# Mutating an antibody Fv against a Paenibacillus acyl carrier protein

The target is an acyl carrier protein from Paenibacillus. The binding site combines a partly hydrophobic helix with an adjoining acidic loop. All structures and binding outcomes here are predictions, with no experimental measurements behind them.

Target sequence: MDPSQQIRELIIEVTKLEQDTPFSPDLPLSELGLHSMRVVELIVKLETAFDIEISDDVTVEDFQTLQHIISLVEGILNE

Starting Fv: VH: QVQLVQSGAEVKKPGASVKVSCKASGYGFDFPLIGWFRQAPGQGLEWIGDISWSDGETNYNEIFKGKATMTADTSTNTAYMELSSLRSEDTAVYYCSRTRLLYIYAYWGQGTLVTVSS VL: DIQMTQRPDSLSASVGDRVTMSCKSSQSLYDENLEVDLLTWYQQKPGQPPKLLIYWASKRRSGVPDRFSGSGSGTDFTFTISSLQPEDIATYYCQNALTVFTTFGQGTKVEIK

Predicted starting complex, target first:
């Protein structure tokens, strides 16, 4: 599965949105309710889905939008 | 890099108190806890309690309630644990540790030996 | 509280041997939301703090040699060293990472014979 589609589906799952909810890759994910423990849940699901370890120095900016998360995950996968 | 540095070893008499410090790295956007653990000579790890960096909320192991007091100073990135009414069986190495992703204790201080003897 | 029981208390093996040990929890450590078993394994060498090796029962922390592995689910977990090395002399602990009330197993001490 395409990483970007897989990441989108995880965001929808964690934020409890309806399947197929459209949103721009540039939309601030806080507007979809991605706060607090939902960010922790998303990190766990990303690490398990892609078999990666996301660094502790990752910032709120790296999780602002779908596009930021795609770039983060693809950066780790291409190491 | 996340690093935890604890205060140095202490020698105390029974009935005294000790306050151990743990200077921790800054935090990203997960909600780290600073946990405190005791390891008596030749024994396993025993959880004392934890404190949240974000709101200062604490959880104590029941056997340490009234014995241990945990605080945090976010302006200096330092957590503290004070043990009161020390007894010889409190002789142990005391560790601080920072969580990664809920209750996974990924980062550990070097340990602080507290020796209680008359 | 969730009780964690490790077996054996100690073992002695030769360099190159496959070493296994078990950890049993009194309650399931599976989190249905996160879809992982919240069981963690640590190595502690004498005079050193614990070092995290395995989390979520089977995921190796970055930088941990691949001879270390974890398996199991629910209440029954296994930690394996596929080929024991001299530097692996340590005590190994499992930990309940499901609840804030953290509990450790009593440890399994590994020695070279």
């Amino acid at each position: 599965m395409d990483p970007s589609q897989q990441i989108r589906e995880l965001i929808i799952e964690v934020t409890k949105l309806e399947q197929d909810t459209p949103f721009s890759p540039d939309l601030p994910l806080s507007e979809l309710g991605l706060h607090s423990m939902r960010v922790v849940e998303l990190i766990v699901k990303l690490e398990t889905a892609f078999d990666i370890e996301i660094s502790d120095d990752v910032t709120v900016e790296d999780f602002q939008t779908l596009q930021h998360i795609i770039s983060l995950v693809e950066g780790i996968l291409n190491e | 890099q996340v690093q935890l540095v604890q205060s140095g070893a202490e020698v105390k008499k029974p009935g005294a108190s000790v306050k151990v410090s743990c200077k921790a790295s800054g935090y990203g956007f997960d909600f780290p806890l600073i946990g405190w653990f005791r390891q008596a000579p030749g024994q396993g790890l025993e959880w004392i309690g934890d404190i949240s960096w974000s709101d200062g909320e604490t959880n104590y192991n029941e056997i340490f309630k009234g014995k241990a007091t945990m605080t945090a100073d976010t302006s200096t990135n330092t957590a503290y644990m004070e043990l009161s009414s020390l007894r010889s069986e409190d002789t142990a190495v005391y560790y601080c540790s920072r969580t990664r992703l809920l209750y996974i204790y990924a980062y550990w201080g070097q340990g602080t030996l507290v020796t209680v003897s008359s | 509280d969730i009780q964690m029981t490790q077996r054996p208390d100690s073992l002695s093996a030769s360099v190159g041997d496959r070493v296994t040990m078990s950890c049993k929890s009194s309650q399931s450590l599976y989190d249905e939301n996160l879809e992982v078993d919240l069981l963690t394994w640590y190595q502690q060498k004498p005079g050193q703090p614990p070092k995290l090796l395995i989390y979520w029962a089977s995921k190796r922390r970055s930088g941990v040699p691949d001879r270390f592995s974890g398996s199991g689910s629910g209440t029954d977990f296994t930690f394996t060293i596929s080929s024991l090395q001299p530097e692996d002399i340590a005590t190994y602990y499992c930990q309940n990472a499901l609840t804030v009330f953290t509990t450790f197993g009593q440890g399994t001490k590994v020695e070279i014979k």

Numbering runs sequentially along each chain. Initially, heavy-chain F29, L101 and L102 cover a target patch including V40 and I43, while light-chain L34 and W56 meet target V44. Each variant is built on the running best and compared with it.

## Heavy-chain R100Y, light-chain N33D and K59R

Our calculations indicate that heavy-chain R to Y at position 100, with light-chain N to D at 33 and K to R at 59, disfavors complex formation. The pose shifts. R100 forms salt bridges with target E47 and D56 and a hydrogen bond to the I54 backbone, whereas tyrosine merely rests against D56. Light-chain D33 loses the bond to target K45, and R59 leaves target D51 and I52 for E47 and E53. Any of these changes could contribute, and the starting design stays.

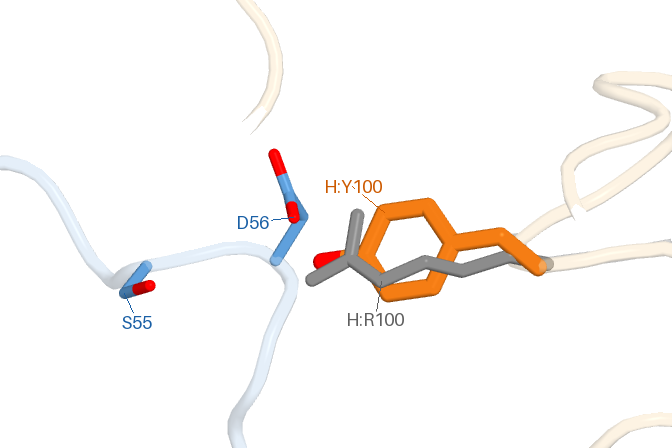
Heavy-chain R100Y near target S55 and D56, with the old binder laid onto the new pose (old side chain gray, new orange, target blue). The close-ups each come from a single predicted structure, whose polar contacts are dashed; a bond that most other predictions lack is treated as absent in the text.

## Heavy-chain Y103R

With heavy-chain Y to R at position 103, the binder is predicted to bind more avidly. Neither residue touches the target steadily. Elsewhere, light-chain Y55 gains a hydrogen bond to target E53, and heavy-chain L102 leaves target M37. Added positive charge may suit the acidic target, although no direct contact explains the gain. This variant becomes the running best.

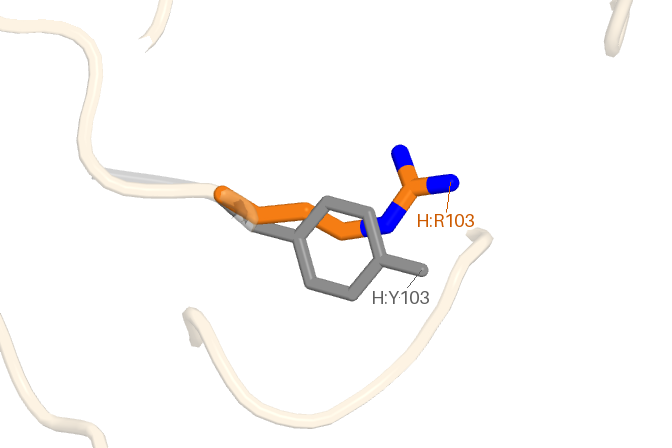
Heavy-chain Y103R, with no target residue close enough to draw.

## Heavy-chain R100Y

Against the target, the variant with only heavy-chain R to Y at position 100 is predicted to perform far worse than the running best. Tyrosine hydrogen-bonds to target E47 and the I54 backbone, but cannot reproduce arginine's salt bridges with E47 and D56. Neutral hydrogen bonding appears a poor substitute for charge among these carboxylates, and arginine stays.

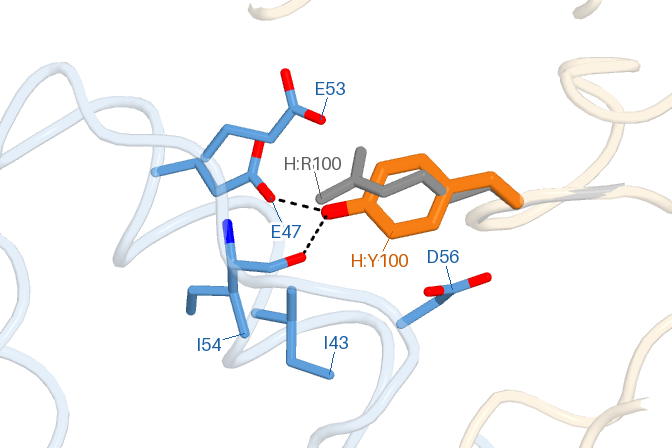
Heavy-chain R100Y among target I43, E47, E53, I54 and D56.

## Heavy-chain F31N, light-chain N33Y and S62G

As far as predicted binding goes, heavy-chain F to N at position 31, with light-chain N to Y at 33 and S to G at 62, is detrimental. Asparagine forfeits F31's packing against target S36 and V40. Light-chain Y33 engages target E41, and both light-chain positions keep their backbone hydrogen bonds. Lost aromatic packing is a plausible cause, though not isolated. None is retained.

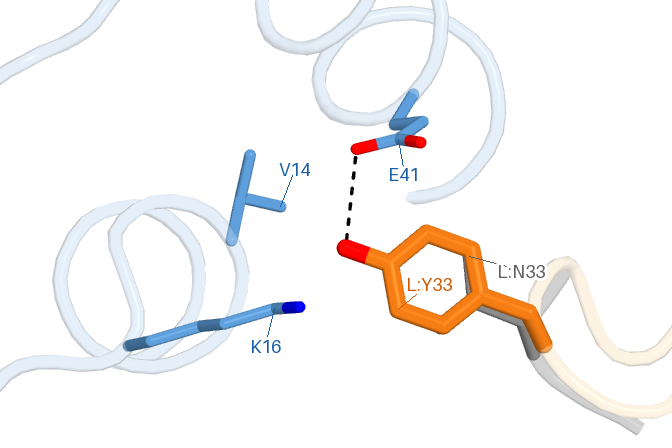
Light-chain N33Y near target V14, K16 and E41.

## Light-chain R61H

For light-chain R to H at position 61, the computed verdict is neutral. A salt bridge with target E53 becomes a hydrogen bond, while light-chain Y55 gains packing against the same glutamate. Charge seems dispensable here, and the running best keeps arginine.

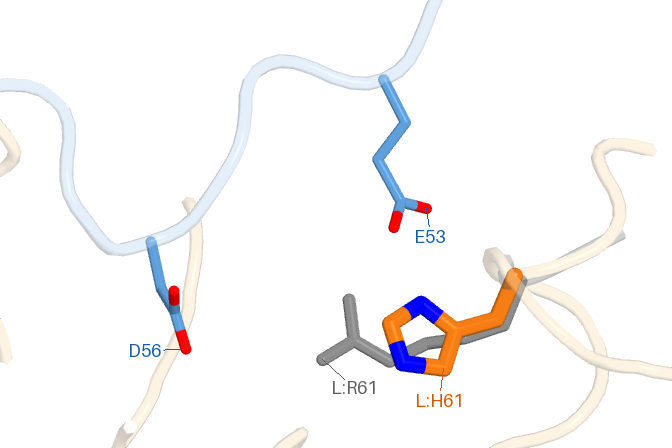
Light-chain R61H near target E53 and D56.

## Heavy-chain Y27I, F29W and P32Q

Our calculations indicate that heavy-chain Y to I at position 27, F to W at 29 and P to Q at 32 together favor complex formation. F29 lies against target I43, V58, T59, V60 and F63. Tryptophan keeps I43, extends along I54 to D56 and hydrogen-bonds to the V58 backbone. Glutamine supplies a donor that proline lacks and bonds to target D56, while I27 makes no lasting contact.

Heavy-chain R100 loses its salt bridge with target D56, so that pairing appears negotiable. All three mutations carry forward, although this comparison cannot divide the credit.

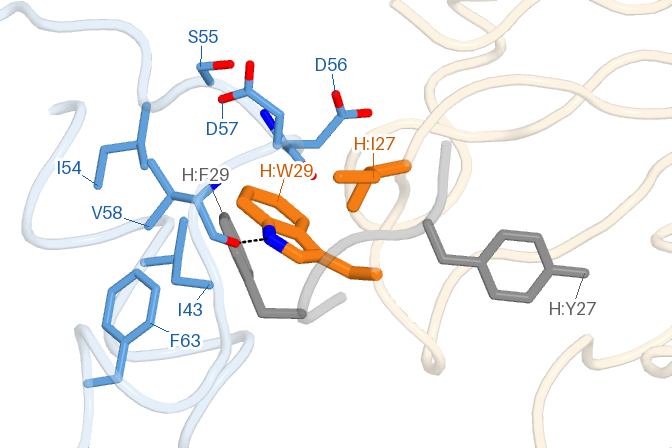
Heavy-chain F29W and Y27I beside target I43, I54 to V58, and F63.

## Light-chain Y55I, W56M and R61Y

With light-chain Y to I at position 55, W to M at 56 and R to Y at 61, the binder is expected to bind less avidly. Isoleucine loses tyrosine's hydrogen bond and packing with target E53, and Y61 touches that glutamate without a salt bridge. Methionine retains target V44 but not E47 or T48. The hold on both helix and loop seems to loosen, and the variant is dropped.

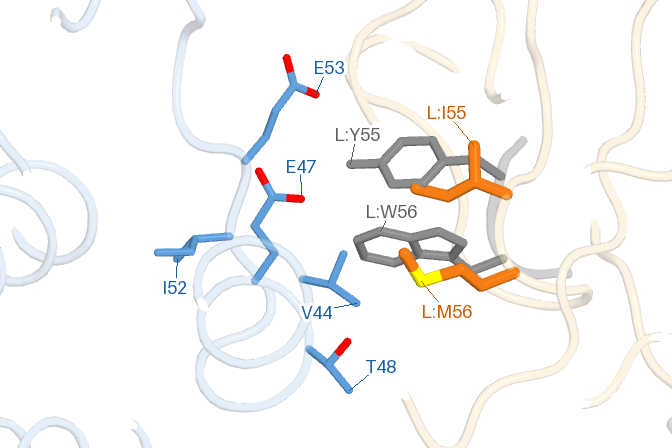
Light-chain W56M and Y55I near target V44, E47, T48, I52 and E53.

## Heavy-chain I27V and W29A, light-chain Y55F

The variant combining heavy-chain I to V at position 27 and W to A at 29 with light-chain Y to F at 55 is predicted to perform far worse than the running best. Alanine loses all of tryptophan's target contacts, and heavy-chain Q32 releases target D56. Phenylalanine lacks the hydroxyl that bonds to target E53. Position 27 remains uninvolved, so the other mutations are likelier causes. The running best stands.

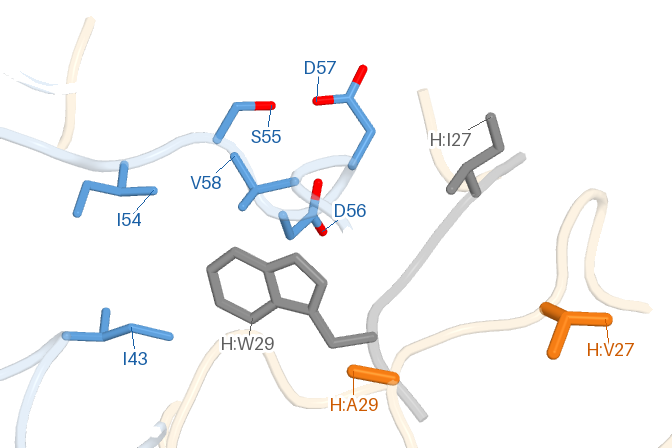
Heavy-chain W29A and I27V beside target I43 and I54 to V58.

## Light-chain L98Y

As far as modelled binding goes, light-chain L to Y at position 98 is neutral. Neither side chain engages the target consistently. Light-chain R61 gains a salt bridge with target D56, while heavy-chain W29 loses packing along target I54 to D56, changes that may offset each other. Leucine stays.

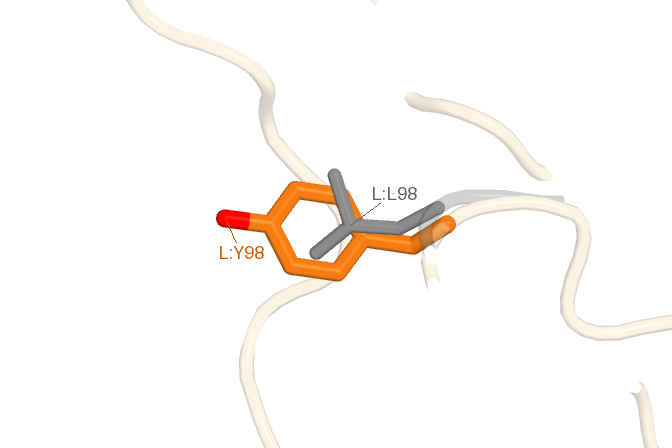
Light-chain L98Y, with no target residue within drawing range.

## Heavy-chain I104A

For heavy-chain I to A at position 104, the computed verdict is a gain. Neither residue has a stable target contact, so the contacts leave this result unexplained. A smaller side chain might help CDR-H3 settle, but that is conjecture. A104 joins the running best.

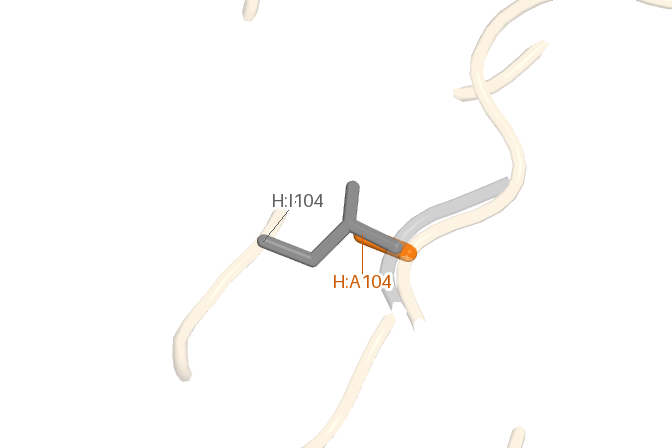
Heavy-chain I104A, with no target residue near enough to show.

## Heavy-chain W29L and Q32R, light-chain L34D

Our calculations indicate that heavy-chain W to L at position 29 and Q to R at 32, with light-chain L to D at 34, strongly disfavor complex formation. Leucine keeps none of tryptophan's contacts, and R32 bonds to the backbone of target D56. Light-chain D34 retains target V44 but leaves E41, possibly through charge repulsion. Heavy-chain R100 also loses its bond to the target I54 backbone, suggesting wider disruption. None is kept.

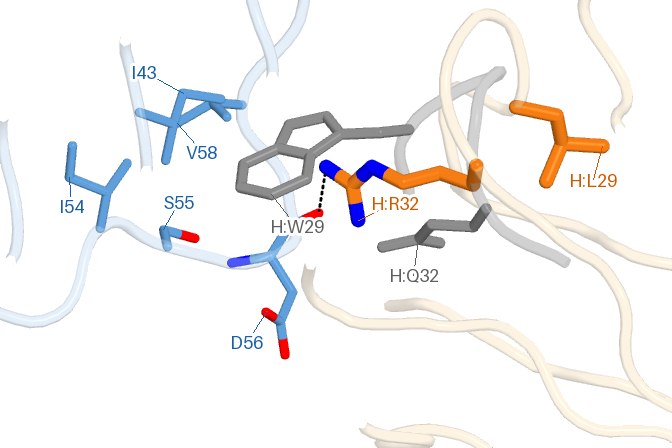
Heavy-chain W29L and Q32R near target I43, I54, S55, D56 and V58.

## Light-chain R60H

With light-chain R to H at position 60, the binder is predicted to bind much as before. Both residues only graze target E53, which probably leaves little to gain or lose. The running best is unchanged.

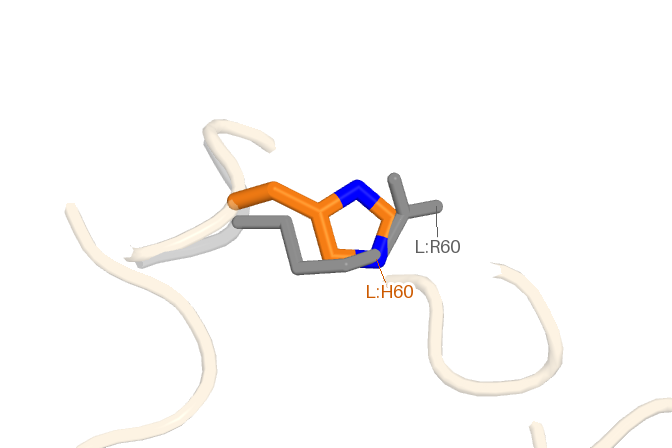
Light-chain R60H, with no target residue close enough to draw.

## Heavy-chain F31H and Y107V, light-chain R61Y

Against the target, heavy-chain F to H at position 31 and Y to V at 107, with light-chain R to Y at 61, give a far worse predicted performance. Histidine gives up packing on target V40 and I43, valine scarcely reaches target D56, and Y61 loses the salt bridge with target E53. The hydrogen bonds from heavy-chain Y107 and Q32 to target D56 both vanish. Hydrophobic and polar losses probably compound, and the variant is discarded.

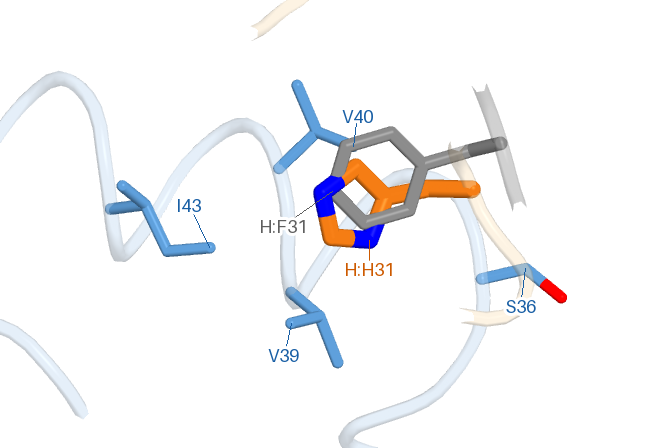
Heavy-chain F31H near target S36, V39, V40 and I43.

## Heavy-chain G28T and R100L, light-chain E35L

As far as predicted binding goes, heavy-chain G to T at position 28 and R to L at 100, with light-chain E to L at 35, are severely detrimental. No reliable pose emerges, so new contacts cannot be assigned. Leucine cannot reproduce R100's polar bonds to target E47 and I54, a plausible but unisolated cause. Any benefit from removing the negative charge near target E13 is hidden. The running best stands.

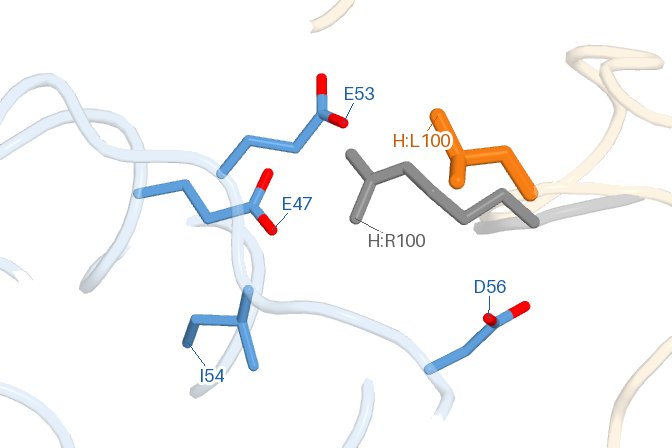
Heavy-chain R100L, laid onto the earlier design's pose, near target E47, E53, I54 and D56.

## Heavy-chain R100H

For heavy-chain R to H at position 100, the computed verdict is a loss. Histidine hydrogen-bonds to target E47 and D56, but the E47 salt bridge and I54 backbone bond disappear. Heavy-chain W29 also loses its bond to target V58. Like tyrosine, this largely neutral ring seems unable to replace a long, charged side chain, so arginine remains.

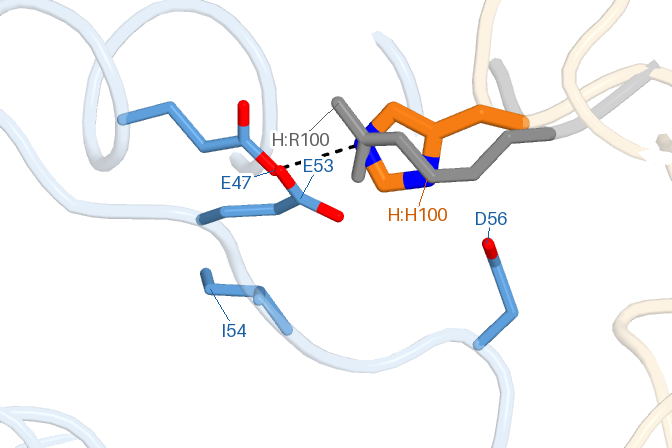
Heavy-chain R100H among target E47, E53, I54 and D56.

## Heavy-chain W29F

Our calculations indicate that heavy-chain W to F at position 29 disfavors complex formation. Phenylalanine sits against target I43, V58, T59 and F63, abandoning I54 to D56, and lacks the indole NH needed to donate to the V58 backbone. This single reversion supports a contribution from tryptophan itself, which is retained.

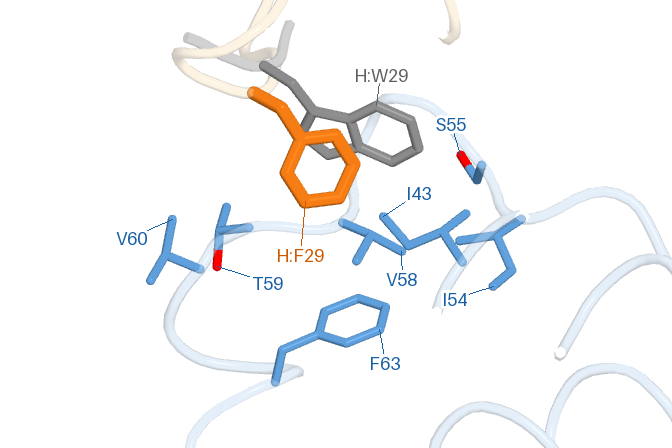
Heavy-chain W29F near target I43, I54, S55, V58 to V60, and F63.

## The final design and the target's preferences

The best design carries heavy-chain Y27I, F29W, P32Q, Y103R and I104A with an unchanged light chain. It is predicted to bind far better than the start, through a confidently modelled interface.

Final Fv: VH: QVQLVQSGAEVKKPGASVKVSCKASGIGWDFQLIGWFRQAPGQGLEWIGDISWSDGETNYNEIFKGKATMTADTSTNTAYMELSSLRSEDTAVYYCSRTRLLRAYAYWGQGTLVTVSS VL: DIQMTQRPDSLSASVGDRVTMSCKSSQSLYDENLEVDLLTWYQQKPGQPPKLLIYWASKRRSGVPDRFSGSGSGTDFTFTISSLQPEDIATYYCQNALTVFTTFGQGTKVEIK

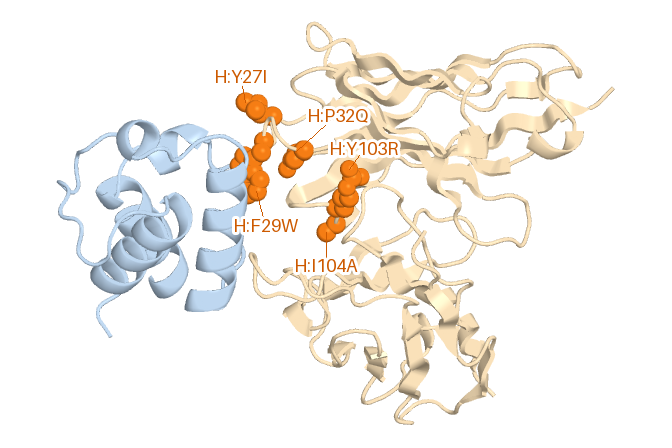
The final complex, with the target pale blue, the binder pale orange and side chains differing from the start as orange spheres.

The predictions most clearly favor two heavy-chain residues. Arginine at 100 pairs with target E47 and bonds to the I54 backbone, while tryptophan at 29 spans target I43 and the loop and bonds to the V58 backbone.

Around them, the favored interface covers target V40, I43 and V44 with hydrophobic side chains, including heavy-chain F31, L101 and L102 and light-chain L34 and W56. It meets the acidic loop with donors and positive charge: heavy-chain Q32 and Y107 at target D56, light-chain Y55 at target E53, and light-chain K59 at target D51. Support for these positions comes only from contacts and combined mutations. Outside direct contact, the predictions favor heavy-chain arginine at 103 and alanine at 104, and tolerate light-chain histidine at 60 or 61 and tyrosine at 98.

They argue against removing the charge at heavy-chain 100 or shrinking heavy-chain 29 and, less certainly, against stripping aromatic residues from the interface or placing an acid at light-chain 34.